Engineer: The target is Cupin, from Streptomyces: MTNQKQCTVVRNGSYQGVQGGSFATGISARSAGALALCLHQLVMAAGSRGRPHLHEGHESAIFIQSGQVEVWHGPDLTEHVTLHAGDYIHIPADTPHLPVNTGDQDMVCLVARTDPQEQEGVRLLDLPAWLATRVGPLTVGNG

The starting minibinder is: LKITNQEVKERAKELMDEEGYTAEEAVEAIVEENGLDEEERAYVIKINFDKDENGDLFLDFFQQ

In silico complex, binder last:
């Protein structure tokens, strides 16, 4: 095994080489040989939401490039914050969270995680009933 | 793991947006392209897709 001490440049040529457009792999084990982290772009369509989840053993740092997103987080998802362009959020390992884009524009962010394979540790959680009535059913057709 | 969850999401999105696949068709294409067995297929679906009110799959979009 060779110890490589060379910087690797990953160039995002406007998604021309990344079909689908919603995800741009920046830095990962696959793209750059990263050993401890990843950094990629996420686009979350207007009006969409995810599923409640956590990342076992991996923490995340997220920077909002454009748009806005509401995040329910913490045990039982009882904490709430709205993030706008220019905001950062740190999500500790094993911390439940649920992103919801209630805006009318796409939300674009950069996601760093201490998982060089990006999403290998996801544990899906149940959506509490009180929150289900607030966020509504999952929507189809997010981008 | 023959394909990571991030790669599944990217490939599925590409197939659905550019080739007009349903989520179900995208899953089957990914299974075939990567030689996934039944346990791997079930895992890929669980992590990367959800079901709407009619039981039809859709791609789960949050990747954080």
């Amino acid at each position: 095994m060779t110890n490589q001490k060379q910087c690797t440049v990953v160039r995002n040529g406007s998604y021309q080489g990344v079909q689908g457009g919603s995800f741009a792999t920046g830095i990962s084990a696959r793209s750059a040989g990263a050993l401890a982290l990843c950094l990629h772009q996420l686009v979350m369509a207007a009006g969409s939401r995810g599923r409640p989840h956590l990342h076992e053993g991996h923490e995340s740092a997220i920077f909002i490039q454009s748009g806005q997103v509401e995040v329910w987080h913490g045990p039982d998802l009882t904490e709430h914050v709205t993030l706008h362009a220019g905001d950062y959020i740190h999500i500790p390992a094993d911390t439940p969270h649920l992103p919801v884009n209630t805006g009318d524009q796409d939300m674009v962010c950069l996601v760093a995680r201490t998982d060089p394979q990006e999403q290998e540790g996801v544990r899906l959680l149940d959506l509490p009933a009180w929150l289900a009535t607030r966020v509504g059913p999952l929507t189809v057709g997010n981008g | 793991l023959k394909i990571t969850n991030q790669e599944v999401k990217e490939r599925a999105k590409e197939l659905m947006d550019e080739e007009g696949y349903t989520a179900e068709e995208a899953v089957e294409a990914i299974v075939e392209e990567n030689g996934l067995d039944e346990e791997e297929r079930a895992y890929v679906i669980k992590i990367n897709f959800d079901k709407d009110e009619n039981g039809d799959l859709f791609l789960d979009f949050f990747q954080q």

Analyst: All structures and binding changes here are a model's predictions, not measurements.

Engineer: What happens with binder leucine 1 to valine and glutamate 14 to lysine?

Analyst: Leu1 only grazes target Glu120, and Glu14 target Gln19. The variant scores below the start and has no reliable pose. Such faint contacts don't explain the drop, and neither substitution is kept.

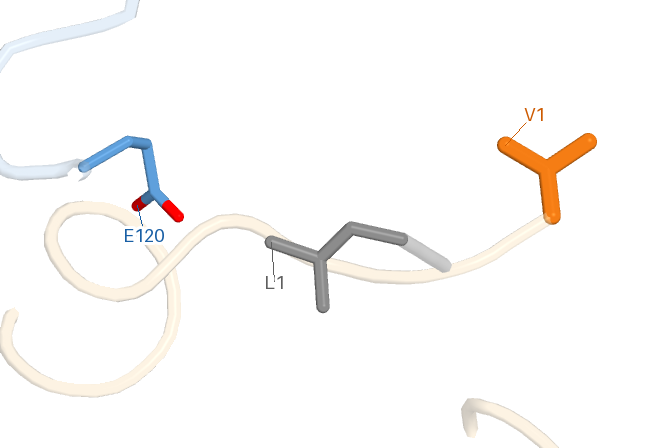
Leucine 1 to valine near target Glu120, overlaid on the earlier pose, with the old side chain gray, the new orange and the target blue. Each close-up shows one of several predicted models, with close polar atoms joined by dashes; the description keeps to bonds found in a majority of the models.

Engineer: And asparagine 5 to glutamate with leucine 59 to phenylalanine?

Analyst: Asn5 hydrogen-bonds to target Glu120 and the Gln119 backbone, while Leu59 has no consistent partner. This scores far below the start, with no dependable placement. Glutamate may disrupt those bonds and repel Glu120, though either substitution could be responsible.

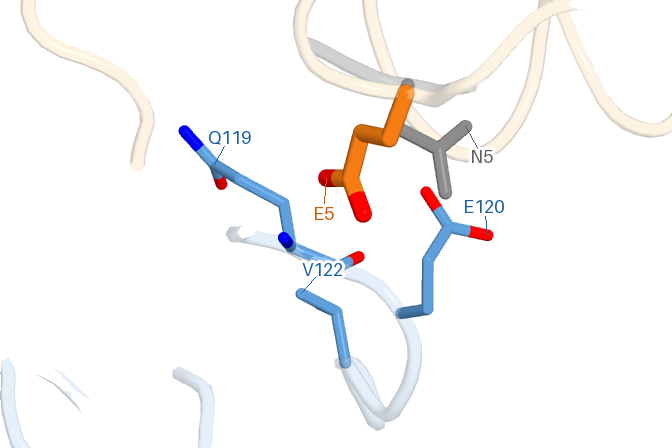
Asparagine 5 to glutamate, overlaid on the earlier pose, near target Gln119 and Glu120.

Engineer: What about lysine 9 to leucine and phenylalanine 61 to leucine?

Analyst: Lys9 brushes target Gln119, and Phe61 rests on target Ser22. The result is about level, so the start stays. Both leucines reach target Phe23, and Leu61 also meets target Gly21, without evident benefit.

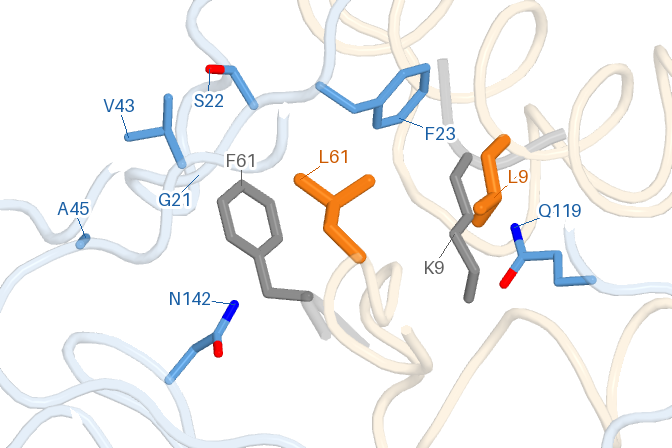
Phenylalanine 61 to leucine and lysine 9 to leucine, near target Gly21, Ser22 and Phe23.

Engineer: Suppose we take glutamate 10 to aspartate and phenylalanine 61 to tyrosine?

Analyst: The originals lie against target Phe23 and Ser22, respectively. The variant roughly ties the start and is set aside. Asp10 forms a salt bridge with target Arg30 while Tyr61 skims Phe23, apparently an even trade.

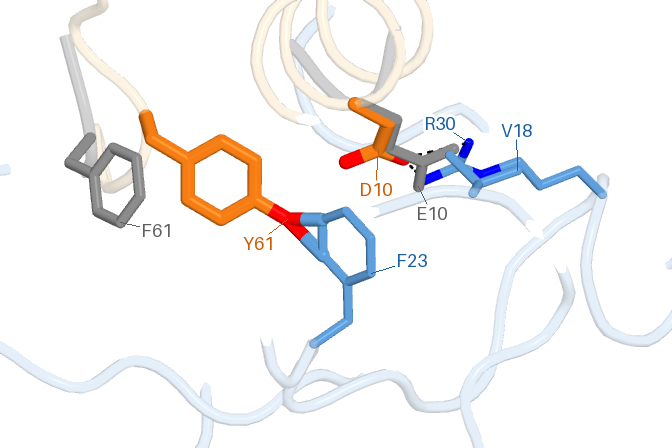
Phenylalanine 61 to tyrosine and glutamate 10 to aspartate, near target Phe23 and Arg30, with the old binder overlaid on the new pose.

Engineer: How does phenylalanine 62 to glutamate fare?

Analyst: Phe62, in the binder's tail, lightly touches target Arg49, Gly50 and Pro99. By the model, the variant is less likely to bind than the start. No trustworthy pose emerges; perhaps this spot suits a ring better than a negative charge.

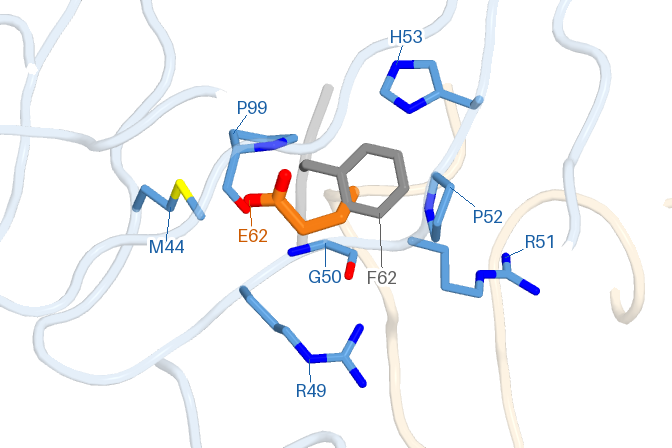
Phenylalanine 62 to glutamate, overlaid on the earlier pose, near target Arg49, Gly50 and Pro99.

Engineer: What of glutamine 6 to lysine, lysine 9 to histidine, aspartate 60 to tryptophan and phenylalanine 61 to leucine?

Analyst: On the target, Gln6 contacts Glu118 and Gln119, Lys9 grazes Gln119, Asp60 pairs with Arg51, and Phe61 meets Ser22. The variant scores about the same, leaving the start as the current lead. The pose shifts, with Lys6 pairing with Glu118 and Trp60 lying against Arg51. One salt bridge may compensate for losing another.

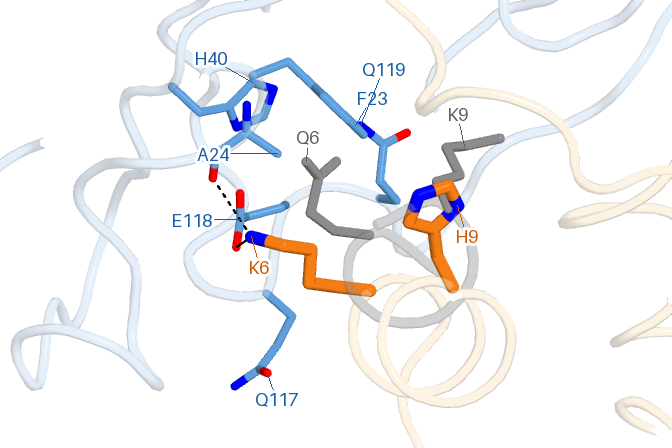
Glutamine 6 to lysine and lysine 9 to histidine, near target Phe23, Glu118 and Gln119.

Engineer: And phenylalanine 62 to tyrosine?

Analyst: Phe62 still sits loosely by target Arg49, Gly50 and Pro99. This scores above the start and becomes the current lead. Tyr62 nestles against target Leu42, Met44, Ser48, Arg49 and Gly50 and hydrogen-bonds to the Ala45 backbone. The added hydroxyl probably anchors the ring against that loop.

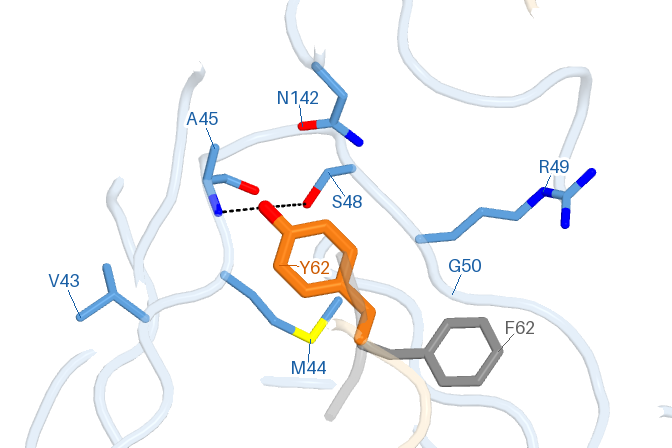
Phenylalanine 62 to tyrosine, near target Met44, Ala45 and Ser48.

Engineer: What does threonine 4 to tyrosine with aspartate 60 to glutamate do?

Analyst: Thr4 sits against target Gln117 and Glu120, and Asp60 pairs with target Arg51. The variant scores far below the current lead and cannot be placed reliably. Since glutamate preserves the charge, crowding by tyrosine is a plausible but unproven cause.

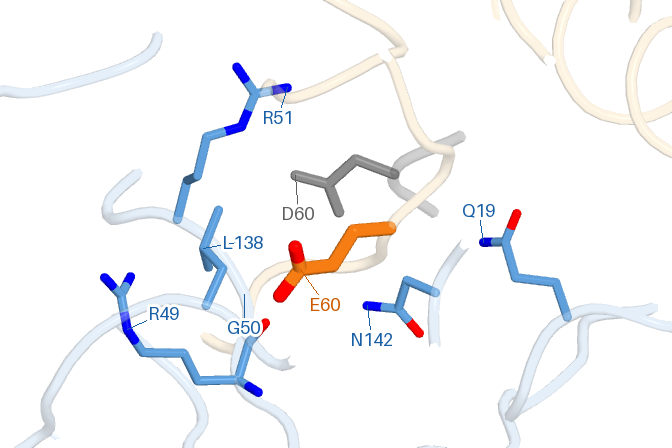
Aspartate 60 to glutamate, overlaid on the earlier pose, near target Arg51.

Engineer: How about lysine 13 to glutamine and glutamine 64 to phenylalanine?

Analyst: Lys13 leans on target Phe23. The terminal Gln64 hydrogen-bonds to target His40 and Gln119 and, through its backbone, to His53, His97 and Arg113. The model finds this variant more likely to bind, making it the current lead.

Phe64 enters a pocket among the target's strands, lined by residues including Leu42, Ile62, Val71, Ile91 and Met107. Gln13 hydrogen-bonds to target Tyr15 and the Phe23 backbone. Burying a ring among nonpolar side chains likely helps, though both substitutions may contribute.

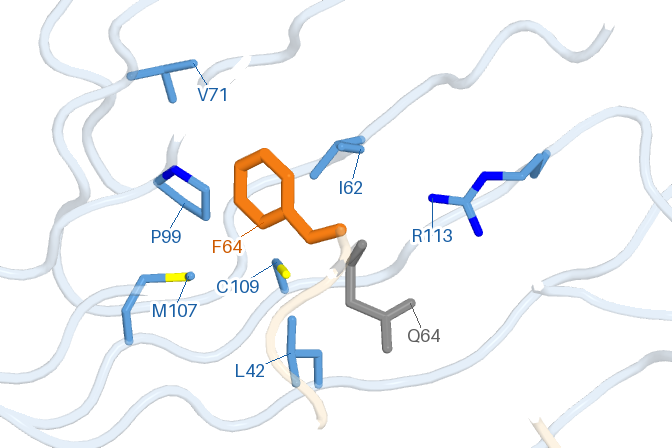
Glutamine 64 to phenylalanine, near target Leu42, Ile62, Val71 and Met107.

Engineer: This trial combines glutamine 6 to valine, aspartate 17 to methionine, aspartate 50 to tyrosine and aspartate 60 to glutamate. What follows?

Analyst: Gln6 hydrogen-bonds to target Gln119, and Asp17 to target Tyr15 and Val18, while Asp50 and Asp60 pair with target Arg51. The outcome is essentially unchanged, so the current lead stays. Val6 and Met17 keep only packing, Glu60 retains its salt bridge, and Tyr50 reaches target Leu138 and the Thr139 backbone. Gains seem to offset losses.

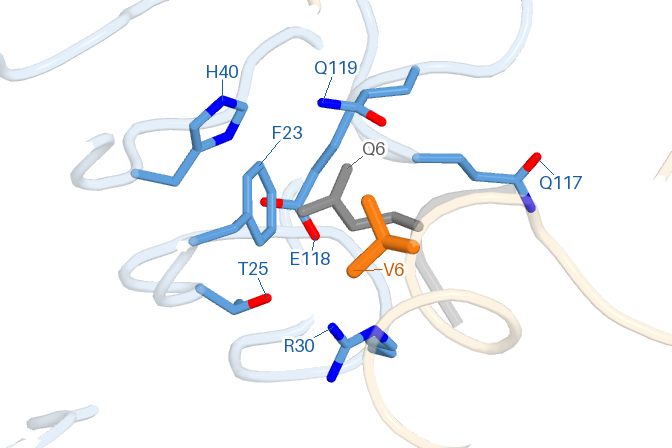
Glutamine 6 to valine, near target Phe23, Glu118 and Gln119.

Engineer: And glutamine 6 to methionine, lysine 46 to glutamate, phenylalanine 61 to tyrosine and glutamine 63 to phenylalanine?

Analyst: Gln6 touches target Phe23, Glu118 and Gln119, and Lys46's backbone bonds to target Arg51. Phe61 lies along target Gly21 to Phe23, and Gln63 against target His53 and Val122. The combination scores above the current lead and replaces it.

Phe63 adds target Gln119 and Leu124, Glu46 also reaches Leu124, Met6 keeps the same neighbors, and Tyr61 stays on Phe23. Fuller coverage of the nonpolar Val122 and Leu124 patch may explain the gain, but no substitution is isolated.

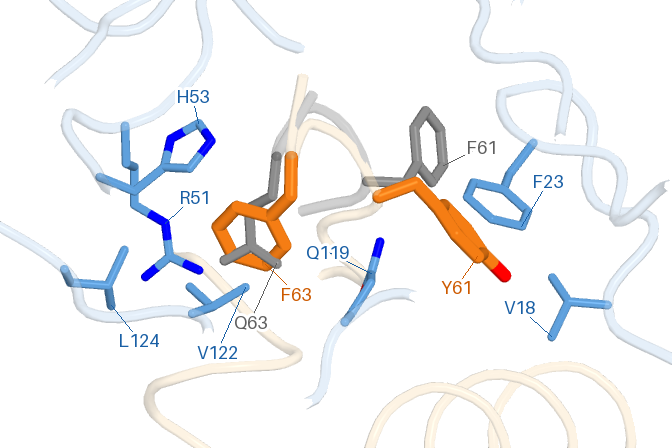
Glutamine 63 to phenylalanine and phenylalanine 61 to tyrosine, near target Phe23, His53, Val122 and Leu124.

Engineer: What happens with glutamate 10 to arginine and phenylalanine 64 to glutamine?

Analyst: Glu10 now pairs with target Arg30, and Phe64 fills the pocket. The variant is far less likely to bind than the current lead, by the model. The binder shifts, Arg10 pairs with target Glu118, and Gln64 misses most of the pocket lining. Lost burial probably matters, although the charge reversal may too.

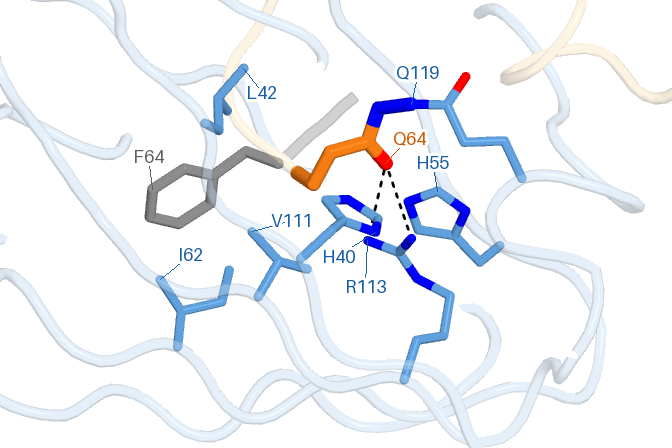
Phenylalanine 64 to glutamine, near target Leu42, Val111, Arg113 and Gln119.

Engineer: And tyrosine 62 to histidine?

Analyst: Tyr62 lies against target Leu42 and Met44, hydrogen-bonding to Ala45 and Ser48. Histidine scores below the current lead. It rests on target Gly141 instead, suggesting that the smaller ring cannot reproduce tyrosine's packing and reach.

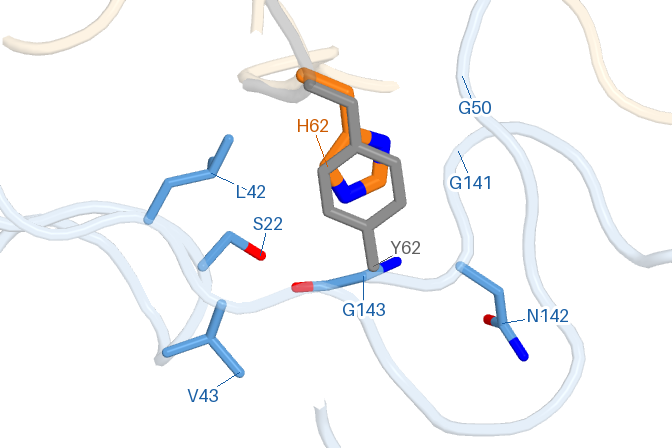
Tyrosine 62 to histidine, near target Leu42, Gly50 and Gly141.

Engineer: What about tyrosine 21 to leucine?

Analyst: Tyr21, in a binder loop, has no lasting target contact. The variant about matches the current lead and isn't kept. Leucine finds no partner either, which likely explains the tie.

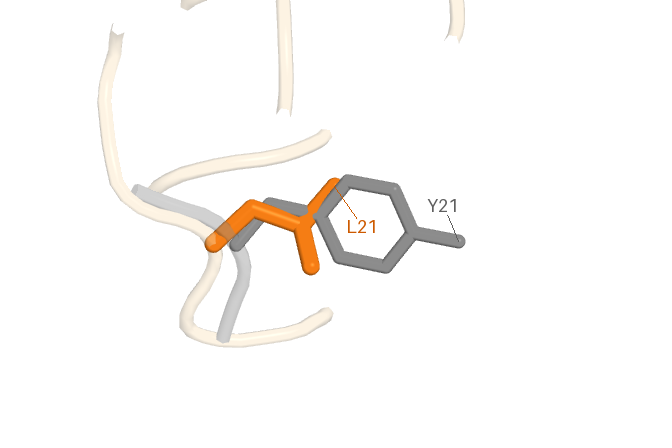
Tyrosine 21 to leucine, with no target residue close enough to draw.

Engineer: How do lysine 9 to phenylalanine and tyrosine 61 to histidine fare?

Analyst: Lys9 hydrogen-bonds to target Gln119, and Tyr61 rests on target Phe23. The pair scores far below the current lead. Both new rings meet Phe23 and His61 bonds to Gln119, but binder Tyr62 loses its bonds to target Ala45 and Ser48. Disturbing that neighbor may outweigh the new contacts.

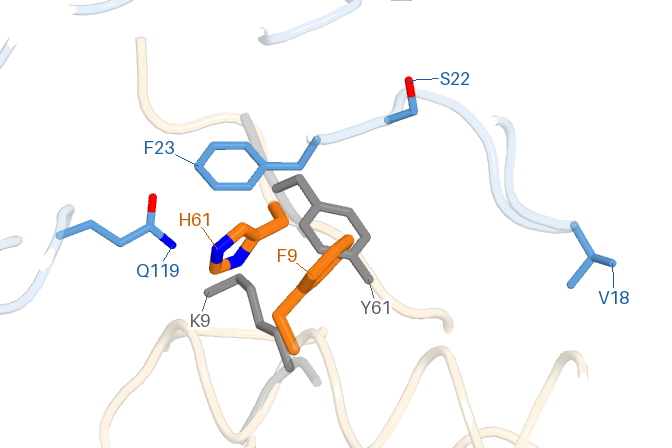
Tyrosine 61 to histidine and lysine 9 to phenylalanine, near target Phe23 and Gln119.

Engineer: What of methionine 6 to asparagine, glutamate 10 to phenylalanine, tyrosine 61 to leucine and phenylalanine 63 to glutamine?

Analyst: Met6 and Tyr61 share target Phe23, Glu10 pairs with target Arg30, and Phe63 covers target Val122 and Leu124. The model rates this less likely to bind than the current lead. Asn6 gains hydrogen bonds to target Glu118 and Gln119, Leu61 moves to target Ser22, Phe10 lacks a stable partner, and Gln63 misses Leu124. The lost salt bridge and packing could both contribute.

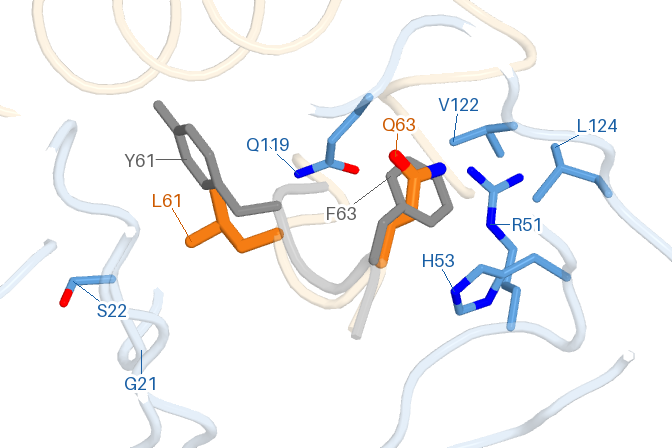
Phenylalanine 63 to glutamine and tyrosine 61 to leucine, near target Ser22, His53, Val122 and Leu124.

Engineer: And glutamate 10 to glycine with glutamate 46 to aspartate?

Analyst: Glu10 pairs with target Arg30, while Glu46 touches target Leu124 and bonds through its backbone to Arg51. This scores far below the current lead. Gly10 loses the salt bridge, and the shorter Asp46 keeps the backbone bond but loses Leu124. Either loss could matter, and glycine may also loosen the binder's first helix.

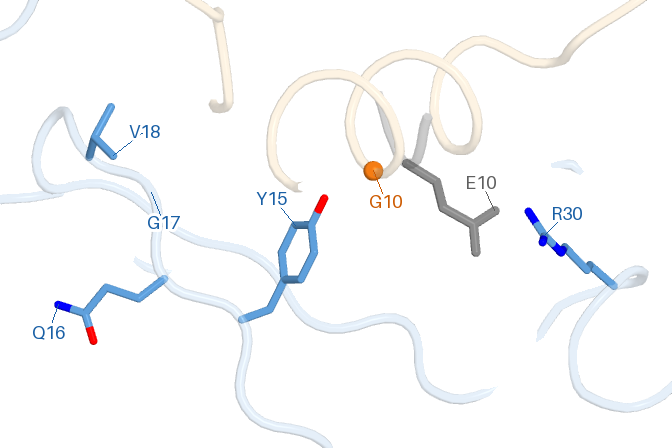
Glutamate 10 to glycine, near target Tyr15 and Arg30.

Engineer: Which design comes out best overall?

Analyst: The current lead, carrying Met6, Gln13, Glu46, Tyr61, Tyr62, Phe63 and Phe64, scores far above the start: LKITNMEVKERAQELMDEEGYTAEEAVEAIVEENGLDEEERAYVIEINFDKDENGDLFLDYYFF

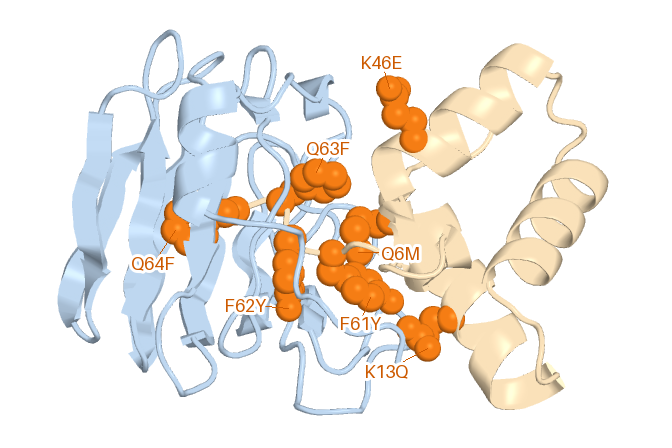
The final complex, with the target pale blue, the binder pale orange and side chains that differ from the start as orange spheres.

Engineer: So what does this target want from a binder?

Analyst: The predictions favor an aromatic tail: Phe64 in the hydrophobic pocket, Phe63 over target Val122 and Leu124, and Tyr62 bonded to target Ala45 and Ser48. Only Tyr62's benefit is shown in isolation. The favored design surrounds this with polar contacts: Asn5 and Lys9 at the target's Gln119 loop, an acid at 10 for target Arg30, and acids at 50 and 60 for target Arg51, which also bonds to the binder's backbone at 46, 47 and 49.

They disfavor glutamate or histidine at binder position 62. Combined substitutions also suggest avoiding glutamine at 63 or 64, bulk at 4, an acid at 5, loss of the acid at 10, and neighboring changes that dislodge Tyr62.